Student: This site on a bacterial HNH endonuclease mixes hydrophobic side chains with lysines and glutamates. How does an antibody Fv cover the greasy parts while accommodating the charges?

The target is: MNNTNFCPLCKRPLPEKPSKHHLIPRTFKGKDVVLLHRVCHRQIHATFTERELLNYYNTIEHILESENIQKFLKWIKDKPPDFHVRTRNTSVKKNKG

The starting Fv is: VH: QVQLVQSGAEVKKPGSSVKVSCKASGGIFSIYDISWVRQAPGQGLEWMGWIDALLDIRNYAQKFQGRVIITADESSNTAYMELNSLKSEDTAVYYCAKLAYLYALRDDRTYTMVLDIWGQGTMVTVSS VL: DIVLTQTPLSLPVSLGDQASISCRSSQSLLNNQGDTALHWYLQKPGQSPKLLIYKVSNRFSGVPDRFSGSGSGTDFTLKISRVEAEDLGVYFCSQNLNYFTFTFGAGTKLELK

Modelled complex:
């Protein structure tokens, strides 16, 4: 078919096996799912706790309000649709100046 | 509530250009996706193009390629539509409209996109 | 290019009548997720269009239950069970099978006899 699915966050075409994100976490019995690139899905979970997802960030529009999400999307927008980034944190130390 | 407020009516001569503004206000989204749709007097709706200001993505309907320029100023939450080389046939009300993602509450696992909030319209009259 | 053909273009009614408006697409509007990207808007006289029905049959917030949508594939119908004065105006079907690109039918004007 001539249909092409797009990631609602980054607007790049979705891969054949996209990542599924529950808008309300499964822990709280959420059933609504959006299809995302793996890197976009991981960014959501890196940005919000499950409680925050439950209480507010449970729509695409609310997720997009996050400055962290916006900065990520501006960065990823020019990457190929199949772009993969290692998710290992290389530095999590907070400096106390 | 989110509102889209457009610039005022304009009277233009053939061959000139018009630039219509569309400011989003009353909401907490500064990153809305904006479509432009026009309606000639007594006619139907004609989609012109779309912009995502955050990602700087834009697409135009084939009919308007080369004559329309859609831009956005993210800091002022304002989109613009400029139509060049105006003709009498371009006399119309020009609307901006916000894209929204909608889900059914049932076991519908996908979303759709609609134009949920529309500006009040801007009448552009092209006459000699 | 996906073309939407609406019939009738003008539908004279009396208040209290049932009304039925057809929208036919030049190609199937069923996407590979099993969803159909067909929506209905109402433009009342002197107003901007407003969303009525999305994904064939889902009423948008605040839309009375006298409005119903049905159809599949290429053939779609909007029905109004009892027309009220506030329902008068032009009804447009719309499609966005490719998500961000919209087309509209030519409209059906619902007007008093």
């Amino acid at each position: 078919m001539n249909n092409t699915n797009f990631c609602p966050l980054c607007k790049r075409p979705l891969p054949e096996k996209p990542s599924k994100h529950h808008l309300i976490p499964r822990t709280f019995k959420g059933k609504d799912v959006v299809l995302l690139h793996r890197v976009c899905h991981r960014q959501i979970h890196a940005t919000f706790t499950e409680r925050e997802l439950l209480n507010y960030y449970n729509t695409i529009e609310h997720i997009l309000e996050s400055e962290n999400i916006q900065k990520f999307l501006k960065w990823i927008k020019d990457k190929p649709p199949d772009f993969h980034v290692r998710t290992r944190n290389t530095s999590v130390k907070k400096n106390k100046g | 509530q989110v509102q889209l407020v457009q610039s005022g009516a304009e009277v233009k001569k053939p061959g000139s250009s018009v630039k219509v503004s569309c400011k989003a206000s009353g909401g907490i989204f500064s990153i809305y996706d904006i479509s432009w749709v026009r309606q000639a007097p007594g006619q139907g709706l004609e989609w012109m193009g779309w912009i995502d200001a955050l990602l700087d993505i834009r697409n135009y309907a084939q009919k308007f390629q080369g004559r329309v320029i859609i831009t956005a100023d993210e800091s002022s939450n304002t989109a613009y539509m400029e139509l060049n080389s105006l003709k009498s046939e371009d006399t119309a009300v020009y609307y901006c409209a916000k894209l929204a993602y909608l889900y059914a509450l049932r076991d519908d696992r996908t979303y759709t996109m609609v134009l949920d909030i529309w500006g009040q319209g801007t009448m552009v009259t092209v006459s000699s | 290019d996906i073309v939407l053909t609406q019939t009738p273009l003008s539908l004279p009614v009396s208040l209290g009548d049932q009304a039925s408006i057809s929208c036919r697409s030049s190609q199937s509007l069923l996407n590979n997720q099993g969803d159909t990207a067909l929506h209905w808007y109402l433009q009342k006289p002197g107003q901007s269009p407003k969303l009525l029905i999305y994904k064939v049959s889902n009423r948008f917030s605040g839309v009375p239950d006298r409005f119903s949508g049905s159809g599949s594939g290429t053939d779609f119908t909007l029905k109004i069970s009892r027309v009220e004065a506030e329902d008068l105006g032009v009804y447009f079907c719309s499609q966005n099978l490719n998500y961000f690109t919209f087309t509209f039918g030519a409209g059906t004007k619902l007007e008093l006899k």

Tutor: Mutations offer clues, though the structures are models and every effect on binding is an estimate, untested by experiment. Numbering is sequential along each chain. Binder residues carry VH or VL, and all others are the target's. The parent is the best design so far.

Student: The first step combines VH Y101V and R109I. The tyrosine contacts P8, I60 and E61, with hydrogen bonds to two of them; the arginine grazes K31, D32 and V33. Is predicted binding unchanged?

Tutor: Yes, roughly, so the parent stays. The valine keeps only I60, but VH K98 now pairs with E61 and VH M113 covers P8, which may compensate.

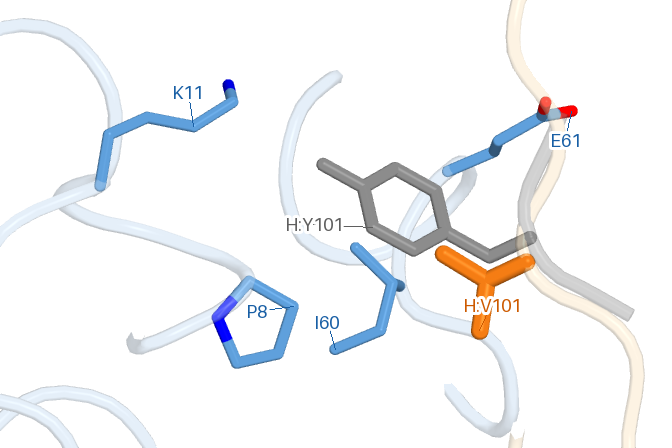
VH Y101V near P8, I60 and E61, with the old side chain gray, the new one orange and target residues blue. Only one of the repeated predictions is pictured each time, with dashes for its possible hydrogen bonds; a bond that most other predictions lack is treated as absent in the text.

Student: Next come VH L55V, VL N32R and VL F100K. The leucine touches C10, K11, L73 and K77, the asparagine hydrogen-bonds to N5, and the phenylalanine lies against F6 and K11. Is modelled affinity gained or lost?

Tutor: Lost. The valine reaches only K77, the arginine merely brushes N5, and the lysine sits near K11. Reduced packing and charge repulsion could both contribute.

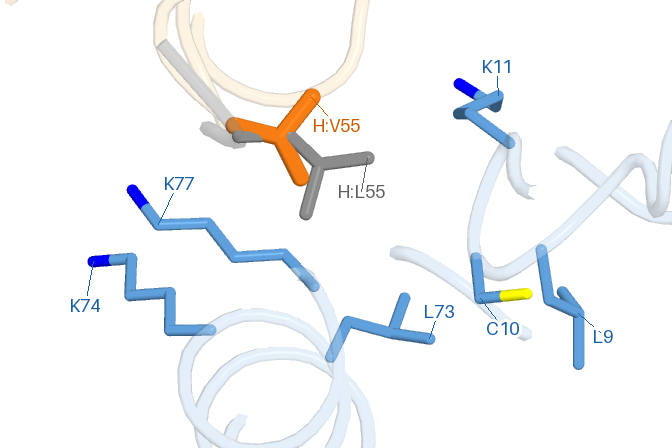
VH L55V beside C10, K11, L73 and K77.

Student: Would VH F29K, L54F and D56Y be a setback? The leucine rests on Q70 and K74, the aspartate skims K77, and the phenylalanine has no stable contact.

Tutor: Yes, predicted binding worsens. VH F54 keeps both neighbors, while the other two make no lasting contact, so the interface doesn't explain the loss.

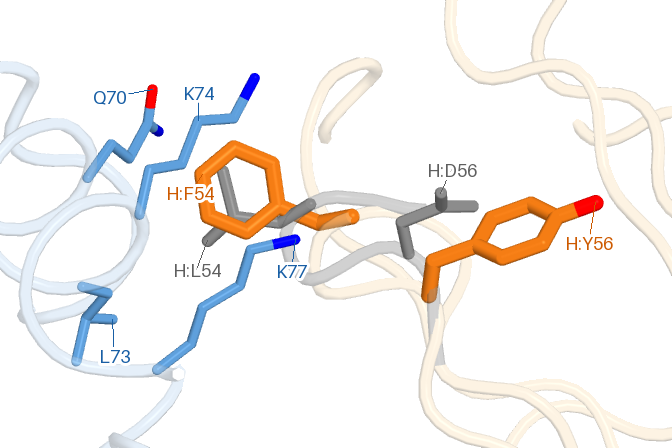
VH L54F and D56Y near Q70, K74 and K77.

Student: Do VH L54Y and VL F100R, replacing the leucine on Q70 and K74 and the ring on F6 and K11, leave computed binding unchanged?

Tutor: No, it falls sharply. No reliable pose emerges, so blaming an arginine near K11 or a bulky tyrosine would be speculation.

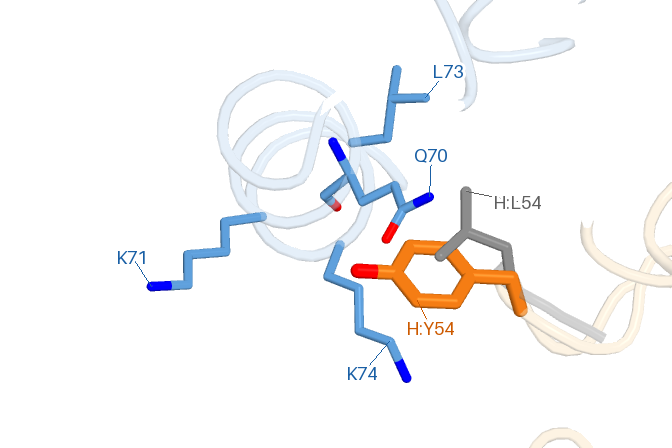
VH L54Y with Q70, L73 and K74.

Student: VH Y111 touches P8 and V34 and hydrogen-bonds to the F6 backbone; VL Q33 touches N5 and L35. Which way do VH Y111I and VL Q33Y move predicted affinity?

Tutor: Up, and this becomes the parent. The isoleucine keeps P8 and V34 without the hydrogen bond, while the new tyrosine adds P18. Broader nonpolar packing may help, though neither mutation is isolated.

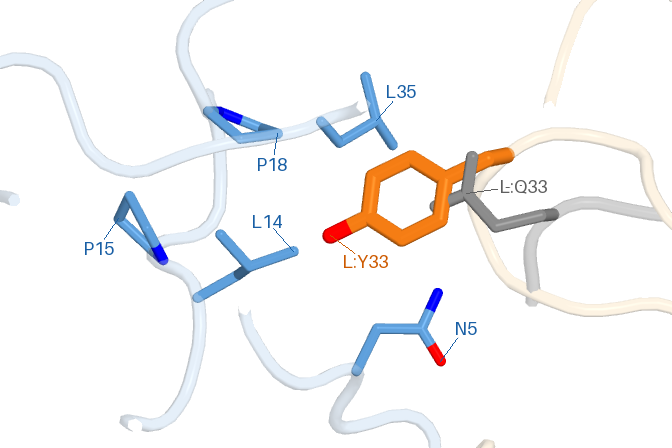
VL Q33Y beside N5, P18 and L35.

Student: Would VH L54I with VL F100S be a move backward? Those residues still meet Q70 and K74, and F6 and K11, respectively.

Tutor: Yes, modelled binding is far worse. The isoleucine trades K74 for L64, and the serine loses steady contact. Uncovering F6 probably hurts, and altered branching may too.

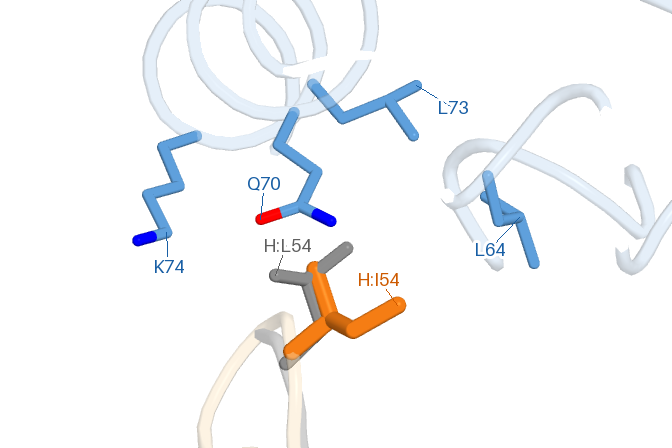
VH L54I among L64, Q70 and K74.

Student: Now VH D33T with VL N31D and N32S. The aspartate forms a salt bridge with K11, VL N31 grazes N5, and VL N32 hydrogen-bonds to the N3 backbone. Does predicted binding stay level?

Tutor: No, it rises, and all three carry forward. The threonine only brushes K11, and both new VL residues are out of contact. However, VH W50 and N59 now meet F6, and VL N98 meets T4. That packing may outweigh the bridge, especially since VH D52 still pairs with K11.

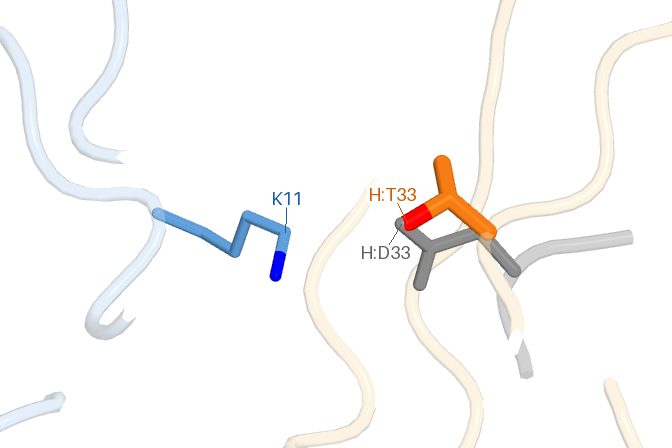
VH D33T next to K11.

Student: VH M113 rests on P8. VL Y99 contacts N5, P8, L14 and L35, hydrogen-bonding to N5 and the L35 backbone. Do VH M113L and VL Y99A raise or lower computed affinity?

Tutor: They lower it. Neither replacement holds a contact, and the pose shifts. Alanine probably leaves the tyrosine's hydrophobic patch unfilled.

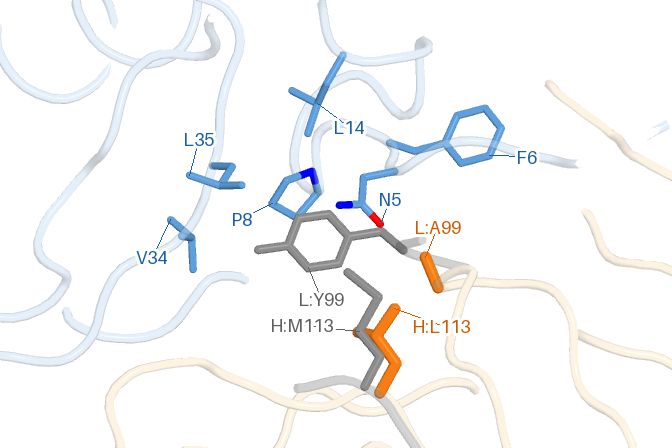
VL Y99A and VH M113L near N5, P8, L14 and L35.

Student: Suppose that same VL Y99A comes with VH T33D, where the threonine grazes K11. Is that a setback?

Tutor: Yes, predicted binding drops. The salt bridge returns, but the alanine only skims N3 and the binder moves. The bridge apparently cannot make up for the ring.

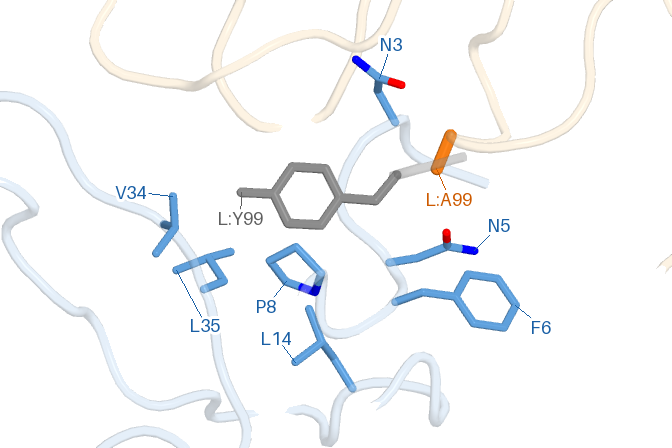
VL Y99A with N3, N5, P8, L14 and L35.

Student: Consider VH Y103R, VH I111L and VL Y99K. VH Y103 lies against L23 and T59 and hydrogen-bonds to I60 and E61. The isoleucine touches V34 and bonds to V33 through its backbone; VL Y99 covers its patch. Is modelled binding unchanged?

Tutor: No, it declines. In a shifted pose, the arginine pairs with D32, the leucine meets V34 and I60, and the lysine scarcely reaches N5. One new charge pair seems a poor exchange for two well-seated tyrosines.

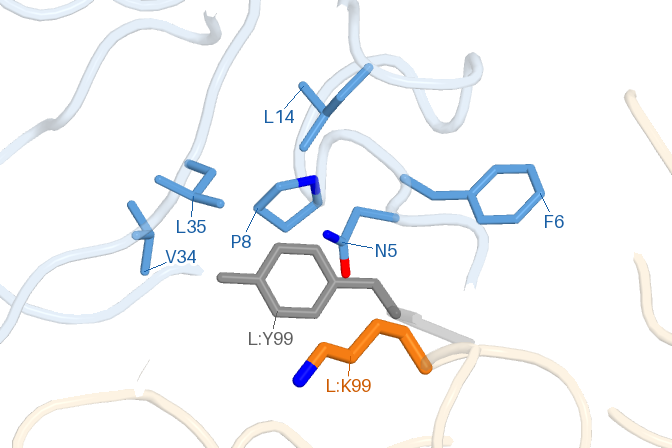
VL Y99K near N5, P8, L14 and L35.

Student: VH L55 now touches C10, L73, K74 and K77, and VL F100 touches F6, P8 and K11. Do VH L55Y and VL F100P gain or lose predicted affinity?

Tutor: They lose a great deal. The tyrosine keeps most neighbors and hydrogen-bonds to the L9 backbone, but proline hardly reaches F6, and the pose changes. The missing phenylalanine is a plausible cause, though not an isolated one.

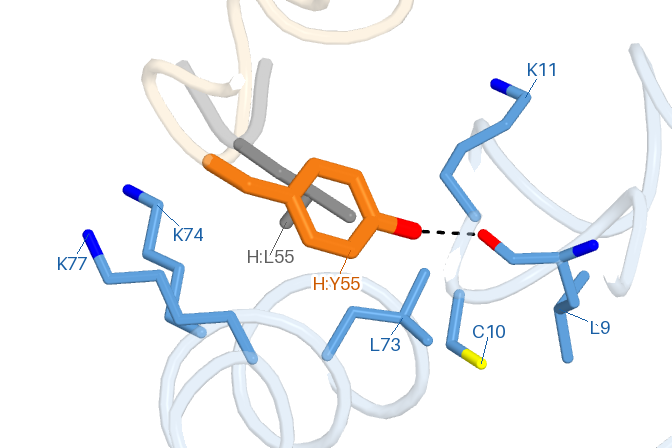
VH L55Y beside L9, C10, L73 and K77.

Student: Would VH Y103L, VH R109L and VL N98Q set things back? The tyrosine spans L23 and T59 through E61, the arginine shares a backbone hydrogen bond with V33, and the asparagine contacts N3, T4 and N5.

Tutor: Yes, computed binding is much worse. VH L103 meets only D32, VH L109 grazes V33, and the glutamine keeps just N3. All three lose hydrogen bonds, which likely adds up.

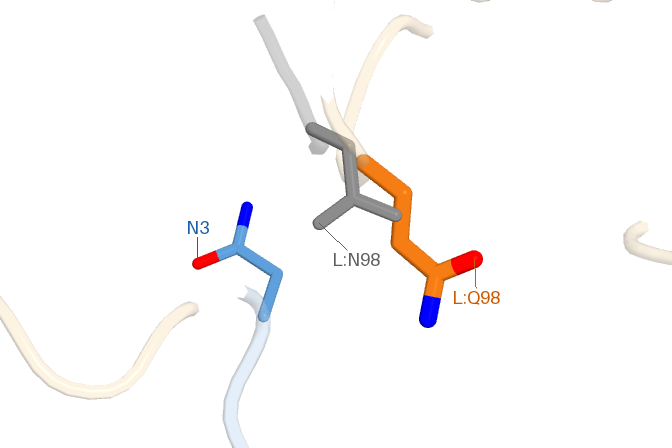
VL N98Q near N3, with the old binder overlaid on the new pose.

Student: Do VH Y103L, L105K and R109P leave predicted binding unchanged? The tyrosine and arginine start as before, and the leucine brushes K31 and D32.

Tutor: No, it goes down. The pose moves, the lysine finds no steady partner, and VH L103 again meets only D32. Proline preserves the backbone bond to V33, so losing the tyrosine is the likelier problem.

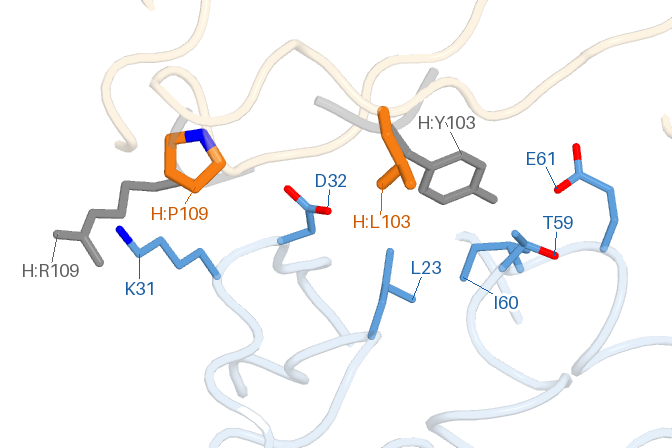
VH Y103L and R109P with L23, D32, T59, I60 and E61.

Student: How does modelled affinity respond to VH W50E, VH Y101K and VL N98Q? The tryptophan covers F6 and K11, the tyrosine P8 and I60, and the asparagine N3 through N5.

Tutor: It decreases. The binder shifts, the lysine meets I60 and E61, and the glutamine retains only N3. The glutamate never settles on K11, suggesting that opposite charge alone cannot replace the tryptophan's broad face.

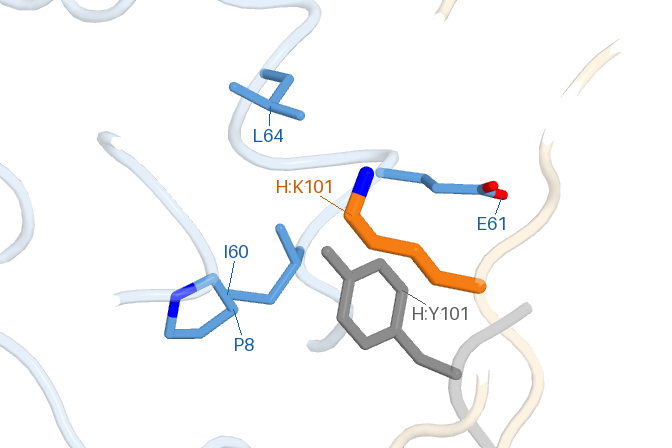
VH Y101K near P8, I60 and E61.

Student: Would VH I57L, VH A104G and VL Y99G be a move backward? The isoleucine touches K11, the alanine's backbone bonds to D32, and the tyrosine sits among N5, P8, L14 and L35.

Tutor: Yes, predicted binding weakens. All three contacts fade or vanish as the pose shifts. Like alanine and lysine, glycine at VL 99 probably cannot stand in for the ring.

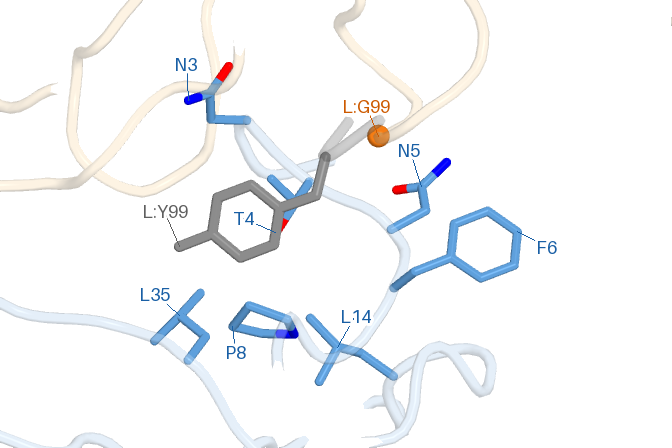
VL Y99G with N5, F6, P8, L14 and L35.

Student: Take VH T33E, VH N59Y and VL Y33F. The threonine skims K11, the asparagine touches F6, and the tyrosine rests on K20 and L35. Does computed binding hold steady?

Tutor: Yes, approximately, so the parent stays. The glutamate bridges to K11, VH Y59 loses F6, and the phenylalanine keeps only L35. Gains and losses may cancel.

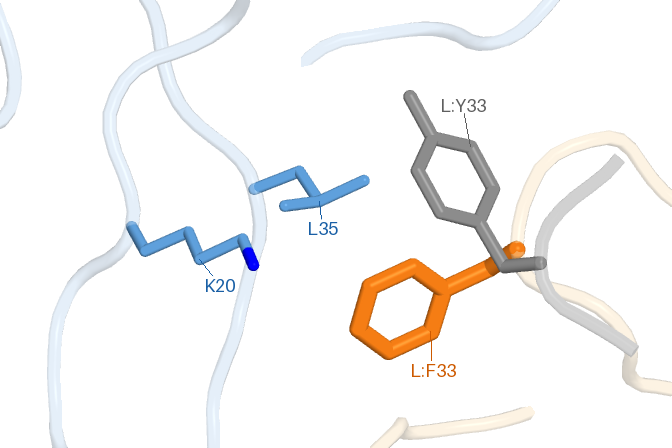
VL Y33F near K20 and L35, with the old binder overlaid on the new pose.

Student: VH W50 and VL F100 both contact F6 and K11, and the latter also P8. Do VH W50R and VL F100W gain or lose predicted affinity?

Tutor: They lose it. The arginine makes no stable contact, and the new tryptophan keeps F6 and K11 but misses P8 in a shifted pose. Removing the VH ring may be the cost, although the larger VL ring could also fit poorly.

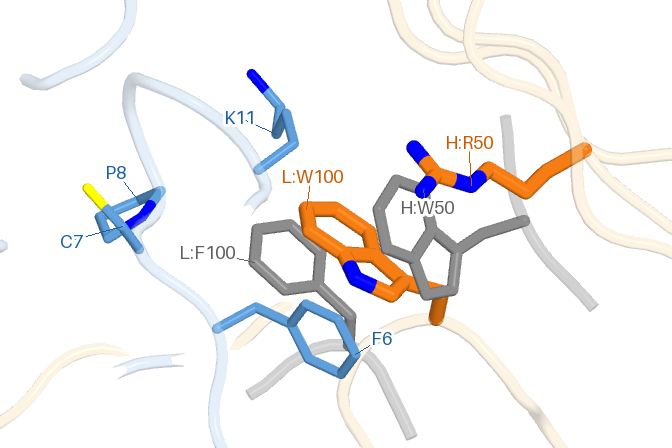
VL F100W and VH W50R around F6, P8 and K11.

Student: Which design comes out best overall?

Tutor: The one carrying VH D33T and Y111I with VL N31D, N32S and Q33Y. It is predicted to bind better than the start, with moderate confidence in its interface.

Its sequence is: VH: QVQLVQSGAEVKKPGSSVKVSCKASGGIFSIYTISWVRQAPGQGLEWMGWIDALLDIRNYAQKFQGRVIITADESSNTAYMELNSLKSEDTAVYYCAKLAYLYALRDDRTITMVLDIWGQGTMVTVSS VL: DIVLTQTPLSLPVSLGDQASISCRSSQSLLDSYGDTALHWYLQKPGQSPKLLIYKVSNRFSGVPDRFSGSGSGTDFTLKISRVEAEDLGVYFCSQNLNYFTFTFGAGTKLELK

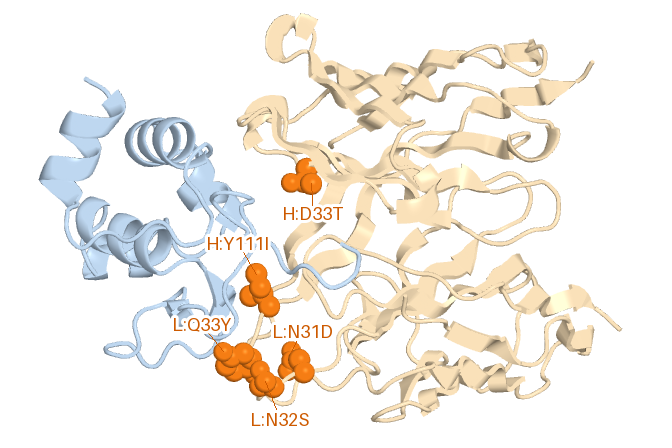
The final complex, with the target pale blue, the binder pale orange and side chains that differ from the start as orange spheres.

Student: So what does this target want from a binder?

Tutor: The predictions favor aromatic cover on its N-terminal loop: VH W50 and VL F100 on F6 and K11, and VL Y99 among N5, P8, L14 and L35. They also favor VH Y103 bridging L23 and the region around E61, leucines at VH 54 and 55 against the helix bearing K74, and a short amide at VL 98 beside N3. VH I111 on V34 and a ring at VL 33 on L35 fit well too. Mutations came in groups, so these individual roles are inferences.

Charge seems to need less attention. VH D52 pairs with K11, and a second acid at VH 33 brings no evident benefit. The models argue against placing positive charges beside K11, or trading the central rings for small or charged side chains, even when a new salt bridge forms.